Side-chain swaps in an antibody modelled against a Prevotella DUF3127 protein

The target was a DUF3127 domain-containing protein from Prevotella sp. P2-180, or possibly one domain of it. Its site combined an exposed loop, a short helix and neighbouring strands. Every structure and outcome described here was computed, and none was measured.

Target sequence: MQVIAKIEKWAQQPDVQTQNGMTSKAQVVLRFPGGRNAEGFVGTVFGAVAGKPLAVGTIVVADVHFATHEYDGKVYQDVNIFDLMPLKSPQQ

Starting antibody Fv: VH: QVQLVQSGAEVKKPGASVKVSCRASGYSDYYLVYSWVRQAPGQGLEWMGWILGRGSGADYSQKLQGRVTMTTDTSTNTVYMELRTLQSDDTAVYYCARSYLFSFPPPERSNEIVWGQGTTVTVSS VL: DVVMTQSPLSLPVTLGQPASISCRSSQSLVNSEGDTWLNWFQQGPGQSPRRLIYKASNRDSGVPDRFSGSGSGTDFTLKISRVEAEDVGVYYCMQNLGKEPTFGGGTKVEIK

The predicted pose of the binder on its target:
Amino acid sequence: MQVIAKIEKWAQQPDVQTQNGMTSKAQVVLRFPGGRNAEGFVGTVFGAVAGKPLAVGTIVVADVHFATHEYDGKVYQDVNIFDLMPLKSPQQ
Amino acid sequence: QVQLVQSGAEVKKPGASVKVSCRASGYSDYYLVYSWVRQAPGQGLEWMGWILGRGSGADYSQKLQGRVTMTTDTSTNTVYMELRTLQSDDTAVYYCARSYLFSFPPPERSNEIVWGQGTTVTVSS
Amino acid sequence: DVVMTQSPLSLPVTLGQPASISCRSSQSLVNSEGDTWLNWFQQGPGQSPRRLIYKASNRDSGVPDRFSGSGSGTDFTLKISRVEAEDVGVYYCMQNLGKEPTFGGGTKVEIK
């Protein structure tokens, strides 16, 4: 699904093994518009976007996939971001 | 049941660009990855790069960095590979292949790989 | 930069007999989780490549059980227990451990 959010923070992650070799991976904190108490979430990006992160404060359209899986009787959530499309930002 | 259908053969002059398309049957999936591999006449296989089926995550071989661009059109389930500044040693058959980003659970289909039929690109003066 | 070296370059075989193809990598293909990131591909004359084996020893769906992969670390073998006419073609090993996948130079299998 696509959401409009601001990039609040990046966290570098170890590279991840993929079927196309070792690939860059990063976490990004995205913050929704909404003043104080604005909602936010953490997502994972892969490839060149993880290696060349967009500036903190950039407003983006994020293409996000929220997935769940079970492992060893526990339920996990994956929040993966497959596109970050910057909108034309005011100067920050 | 899934097929990758590539665009037809191309003849180019040195210095030109070529854009090869690869259309997948079925839906695009977030975790699908499209790889491009080429094979010069009488030679082995050479990996060129990959792109996420949704479009923004891509990596290119260091040899081709700066000359290759991969893009997607999710509305048509089509991936494109553009190679610029062609030289005679870019003459090859160009293959697209589709696989999943990860090869471990879940899901079980994460180990499947599908190939296109190949596109012959000839670069001659 | 993982270099993959195959031998032999050409392998004439008799129908119904076993065949064995070797592949050596310039570094270990075992990752920190203990998985071995080696693949085998088959390319028939005028055909697209087809993956036979992934993670050194796992057959892809639809691959006949006469094909088997073995090895770990840097030395790998593809075996065909009984060669059939449809097995003619070029076989490639490929590593997908490093930043860039790399292929071996190929082994051409042909019937005597």

Numbering runs sequentially along each chain. Initially, heavy-chain CDR-H3 and light-chain CDR-L3 met the target's Asp15–Thr23 loop, while heavy-chain CDR-H1 and CDR-H2 lay against the strands bearing Asp63, His65 and Phe82. Each round modified the best design so far, the reference, and was compared with it.

Round one combined heavy-chain Tyr30Thr and Leu101Arg, for a predicted loss. Threonine still touched the target's His65 and Phe82 but lacked tyrosine's hydrogen bonds to Asp63 and the Met1 backbone. Arginine kept contact with target Phe46 while losing Thr18 and a backbone bond to Gln19, perhaps because a charge suited this largely nonpolar patch poorly.

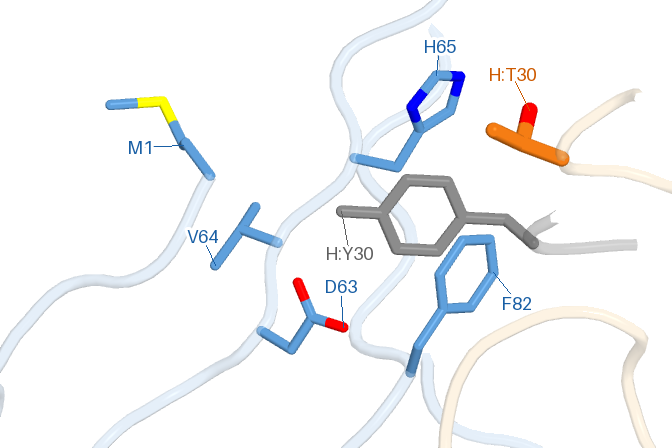
Heavy-chain Tyr30Thr near target Asp63, His65 and Phe82, with the old side chain gray, the new one orange and target residues blue. The close-ups each come from a single predicted structure, whose polar contacts are dashed; the text goes by what most predictions agree on, which may be fewer bonds.

With heavy-chain Tyr30Leu and Leu52Ile, round two was expected to give a weaker binder. Isoleucine met target Phe82 as leucine had, but position 30 retained only His65. The missing aromatic ring was therefore the likelier cause.

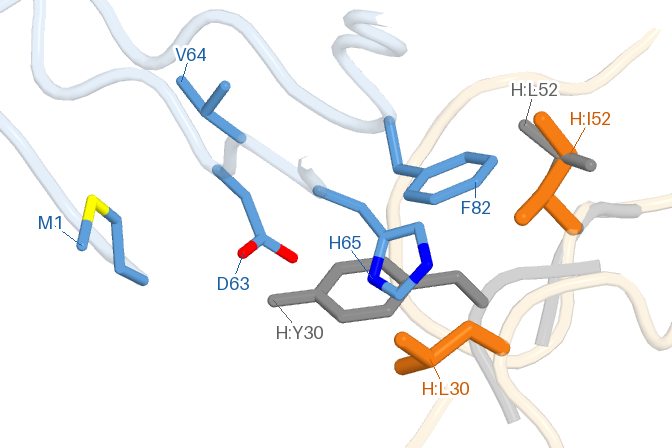
Heavy-chain Tyr30Leu and Leu52Ile with target Asp63, His65 and Phe82.

Round three introduced heavy-chain Tyr31Glu, Leu52Val, Ser99Thr and Leu101Asp, and was predicted to be severely damaging. The antibody could not be placed reliably. Acids had replaced side chains covering the target's Phe82 and Phe46, a plausibly costly exchange, though no single swap could be blamed.

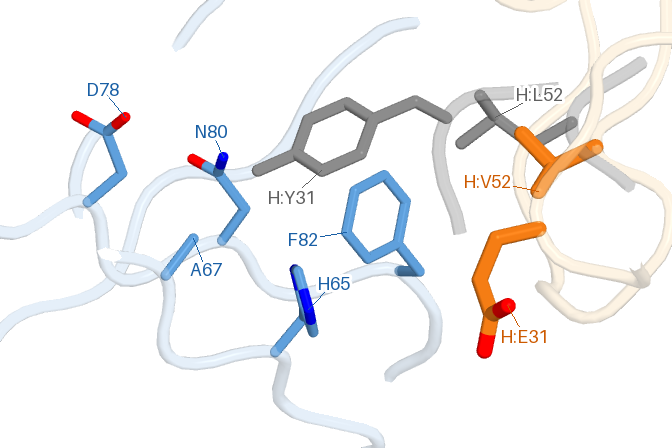
Heavy-chain Tyr31Glu and Leu52Val, laid onto the earlier pose, near target His65, Asn80 and Phe82.

Heavy-chain Tyr31Val and Phe102Pro, in round four, were predicted to be tolerated, with little net change. Valine lost target His65 and the hydrogen bond to Asn80 but still touched Asn80 and Phe82; proline kept Val16 and Thr18 but lost Phe46. Heavy-chain Tyr30 also shed its hydrogen bonds. New contacts between heavy-chain Pro105 and target Tyr71 and Tyr76 may have compensated. The starting design remained the reference.

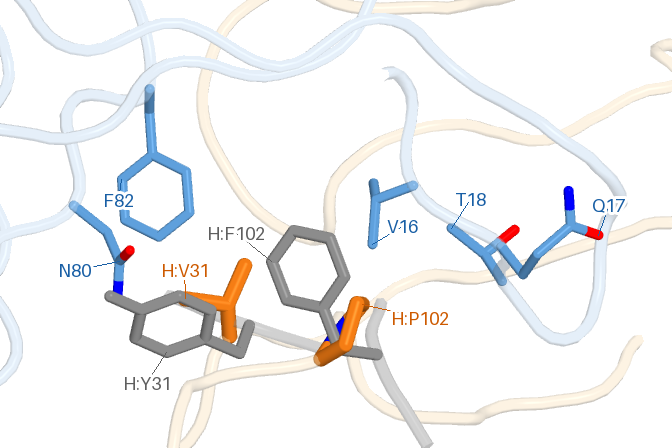
Heavy-chain Phe102Pro and Tyr31Val near target Val16, Thr18, Asn80 and Phe82, with the old binder laid onto the new pose.

In round five, heavy-chain Tyr30Ile, Trp50Leu, Gly57Ile and Tyr100Gln had a negative predicted effect. Ile57 gained the target's Phe46, Gly47, Val49 and Phe82. However, Leu50 reached only Gly21 where tryptophan had spanned Asn20, Thr23 and Gly47, and positions 30 and 100 lost their hydrogen bonds. Removing these aromatic residues apparently outweighed the added packing.

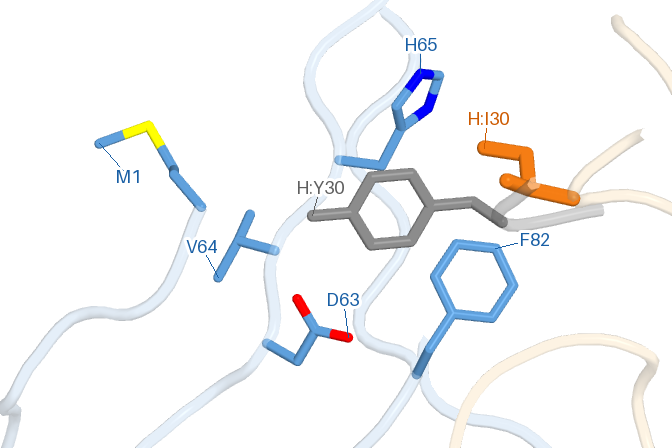
Heavy-chain Tyr30Ile beside target Asp63, His65 and Phe82.

Round six paired heavy-chain Ser35Thr with Ser103Leu and produced a predicted gain. Threonine preserved the hydrogen bond to target Asn20, and leucine rested against Gln19, which serine had only grazed. Fuller cover of the loop probably helped, although heavy-chain Ser110 lost its bond to Gln19. Both swaps entered the reference.

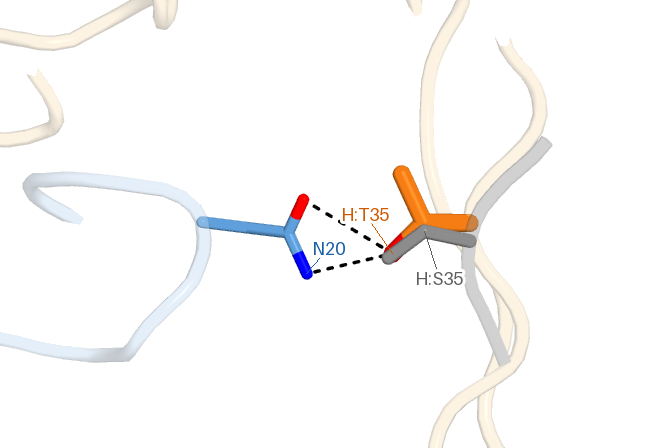
Heavy-chain Ser35Thr beside target Asn20.

The predicted effect of heavy-chain Tyr30Phe with light-chain Leu97Lys, in round seven, was negative. Phenylalanine retained target His65 and Phe82 but had no hydroxyl for Asp63 or Met1. Position 97 lost its backbone bond to target Gln17, although light-chain Asn31 gained a bond there. Either swap could have been responsible.

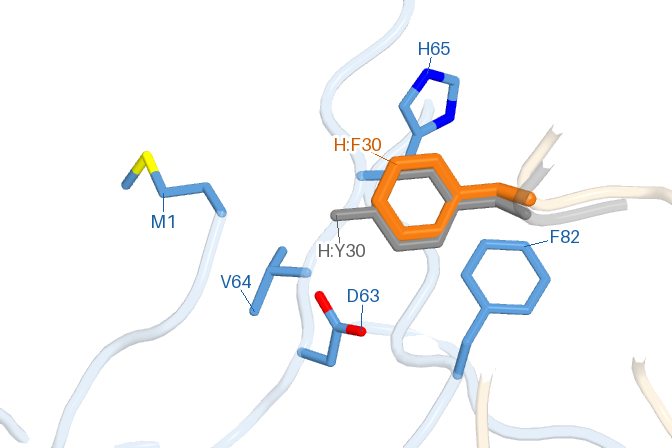
Heavy-chain Tyr30Phe with target Met1, Asp63, His65 and Phe82.

Round eight, heavy-chain Gly55Val with light-chain Lys99Trp, was expected to yield a much weaker binder. Both positions had made only faint contact; now valine met target Phe82 and tryptophan met Asp15, Met22 and Thr23. Heavy-chain Tyr30 lost its hydrogen bonds, but the contacts did not explain so large a decline. Replacing glycine may have strained CDR-H2.

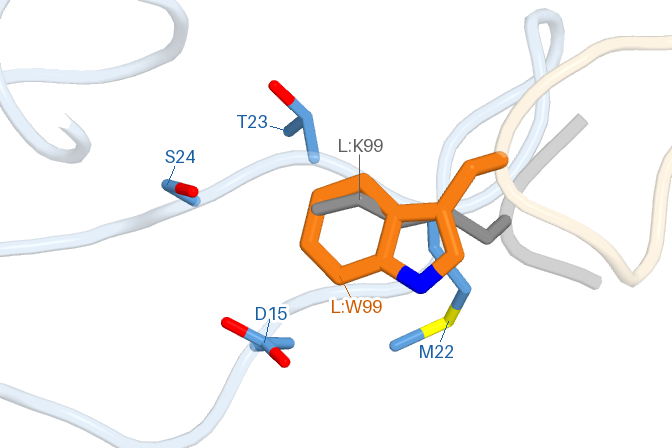
Light-chain Lys99Trp near target Asp15, Met22 and Thr23.

A large predicted loss followed heavy-chain Tyr100Thr and Phe102Leu in round nine. Position 102 left the target's Val16, Thr18 and Phe46, and heavy-chain positions 100, 101 and 103 all lost their hold on Gln19. CDR-H3 seemed to have loosened as a whole, despite a new bond from heavy-chain Asn111 to Gln19.

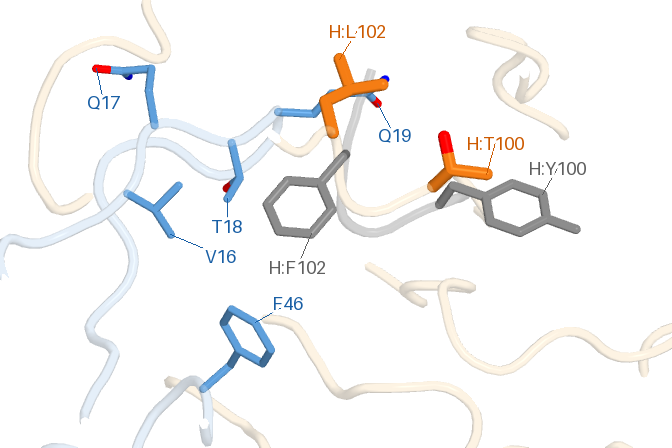
Heavy-chain Phe102Leu and Tyr100Thr with target Val16, Thr18, Gln19 and Phe46.

Round ten made heavy-chain Leu103Ser and Arg109Asn, which were predicted to be highly damaging. No dependable binding arrangement emerged. Leucine's contact with target Gln19 was removed, yet the starting design had managed with serine. Arg109, which had no stable target contact, may therefore have supported the shape of CDR-H3.

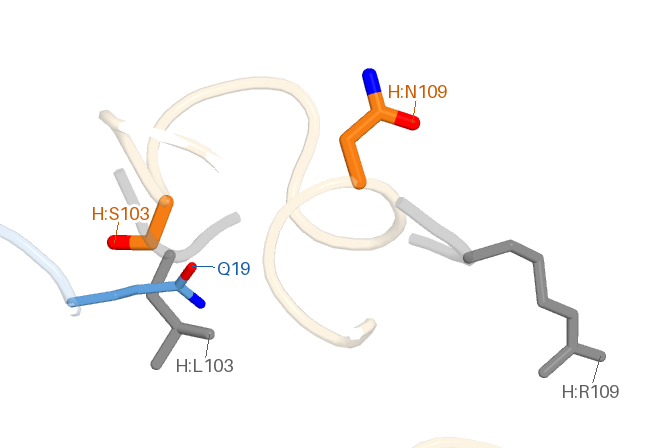
Heavy-chain Leu103Ser and Arg109Asn near target Gln19.

For heavy-chain Tyr30Gly and Thr35Val, in round eleven, the predicted effect was strongly negative, and the antibody's position became uncertain. Glycine left no side chain to cover target His65 and Phe82. Valine resembled threonine in shape but lacked the hydroxyl to bond with Asn20. Two anchors were probably lost together.

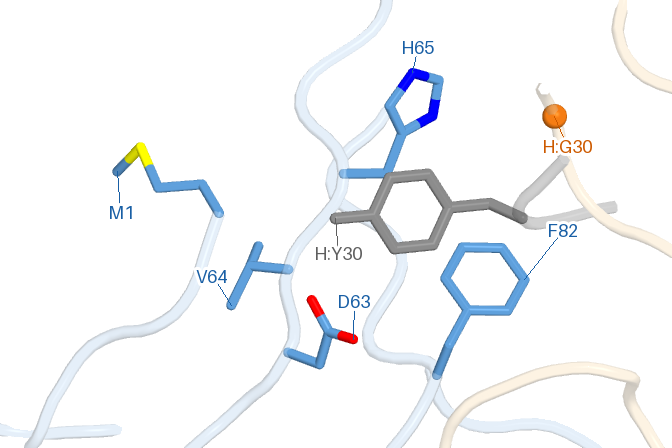
Heavy-chain Tyr30Gly, laid onto the earlier pose, near target Asp63, His65 and Phe82.

Round twelve brought heavy-chain Gly57Lys and Ser99Gln, a pair predicted to be advantageous. The longer side chains settled against target Val49 and Gln19 respectively, where contact had been marginal. Heavy-chain Asp59 also reached target Ala48, and heavy-chain Ser56 added a backbone bond to Asp83. Filling these gaps was the likely benefit, and both swaps were carried forward.

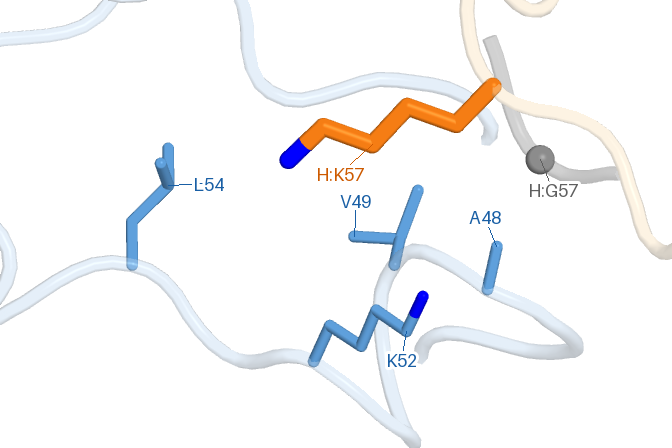
Heavy-chain Gly57Lys near target Ala48, Val49 and Lys52, with the old binder laid onto the new pose.

Heavy-chain Tyr100Trp and light-chain Lys99Arg gave a predicted loss in round thirteen. Arginine improved on lysine's faint contacts, forming a salt bridge with target Asp15, bonding to Ser24 and touching Met22. Tryptophan kept the backbone bond to target Gln19, but neighbouring heavy-chain Leu101 lost its own. The larger ring may have disturbed CDR-H3 more than arginine could offset.

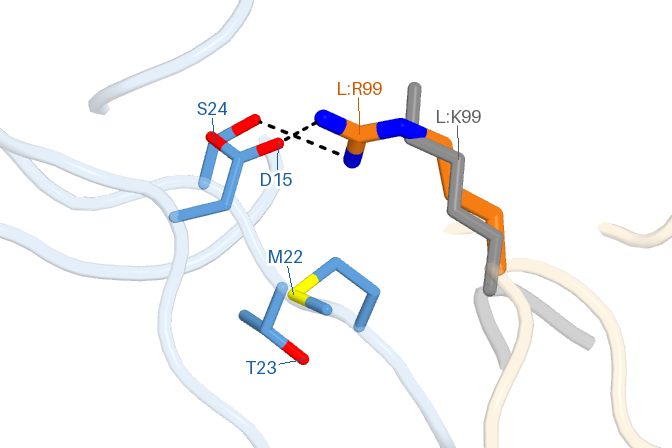
Light-chain Lys99Arg with target Asp15, Met22 and Ser24.

Round fourteen combined heavy-chain Tyr31Asn with light-chain Leu97Ser and was expected to give a far weaker binder. The complex could not be modelled with confidence. Tyrosine had covered target His65 and Phe82, and leucine's backbone had bonded to Gln17. Since valine had been tolerated at heavy-chain 31, the loss of nonpolar surface may have mattered more than size.

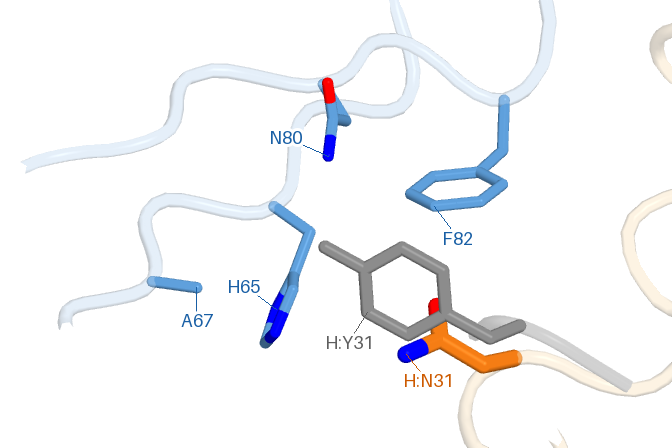
Heavy-chain Tyr31Asn, laid onto the earlier pose, near target His65, Asn80 and Phe82.

In round fifteen, heavy-chain Leu101Phe, Phe102Ala and Phe104Leu, with light-chain Leu97Arg, gave a predicted gain. Phe101 kept target Thr18 and Phe46, while Ala102 gave up its packing and took over the backbone bond to Gln19. Heavy-chain Leu103 moved from Gln19 onto Val16, Thr18 and Phe46, and Leu104 reached Phe46 and Asn80 from a previously idle position. Arg97 hydrogen-bonded to target Gln17, and heavy-chain Lys57 gained a salt bridge to Asp83 and a bond to the Leu84 backbone. The benefit probably reflected this collective rearrangement, and all four swaps were kept.

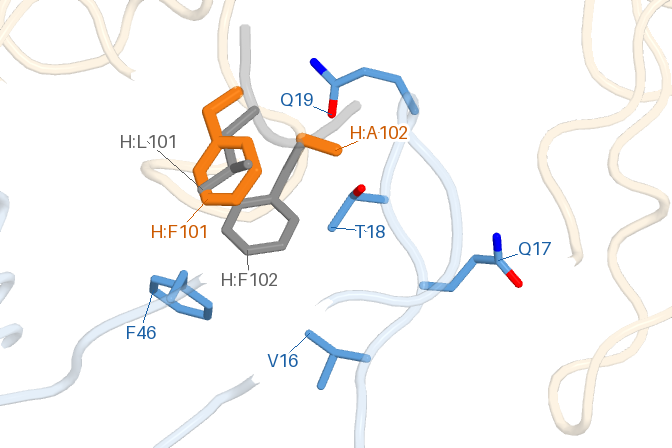
Heavy-chain Phe102Ala and Leu101Phe with target Val16, Thr18, Gln19 and Phe46.

This design was the best overall, with a confidently modelled interface, and was expected to be a much stronger binder than the start. It carried heavy-chain Ser35Thr, Gly57Lys, Ser99Gln, Leu101Phe, Phe102Ala, Ser103Leu and Phe104Leu, plus light-chain Leu97Arg.

Final sequence: VH: QVQLVQSGAEVKKPGASVKVSCRASGYSDYYLVYTWVRQAPGQGLEWMGWILGRGSKADYSQKLQGRVTMTTDTSTNTVYMELRTLQSDDTAVYYCARQYFALLPPPERSNEIVWGQGTTVTVSS VL: DVVMTQSPLSLPVTLGQPASISCRSSQSLVNSEGDTWLNWFQQGPGQSPRRLIYKASNRDSGVPDRFSGSGSGTDFTLKISRVEAEDVGVYYCMQNRGKEPTFGGGTKVEIK

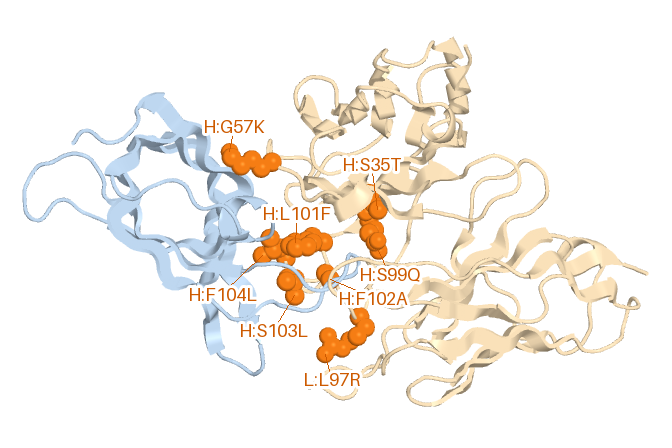
The final complex, with the target pale blue, the binder pale orange and side chains differing from the start as orange spheres.

Although every swap was tested in company, the predictions favored a consistent pattern. The target's loop called for hydrogen bonds: to Gln19 from the CDR-H3 backbone, to Asn20 from a small hydroxyl residue at heavy-chain 35, and to Gln17 and Met22 from light-chain 96–98. Heavy-chain Trp50 and Gln99 added cover. Target Val16, Thr18 and Phe46 suited nonpolar side chains at heavy-chain 101, 103 and 104, with room for alanine at 102 in that arrangement.

On the strands, the predictions favored tyrosine at heavy-chain 30 and tyrosine or valine at 31 over target His65 and Phe82. Every replacement of Tyr30 accompanied a predicted loss, although the best design lacked its original hydrogen bonds. Positive charges at heavy-chain 54 and 57 matched target Asp63 and Asp83. The predictions argued against charge at heavy-chain 101, small polar or acidic residues at 31, replacing heavy-chain Tyr100 or Arg109, and added bulk at heavy-chain 55 or light-chain 99, even when it brought new contacts.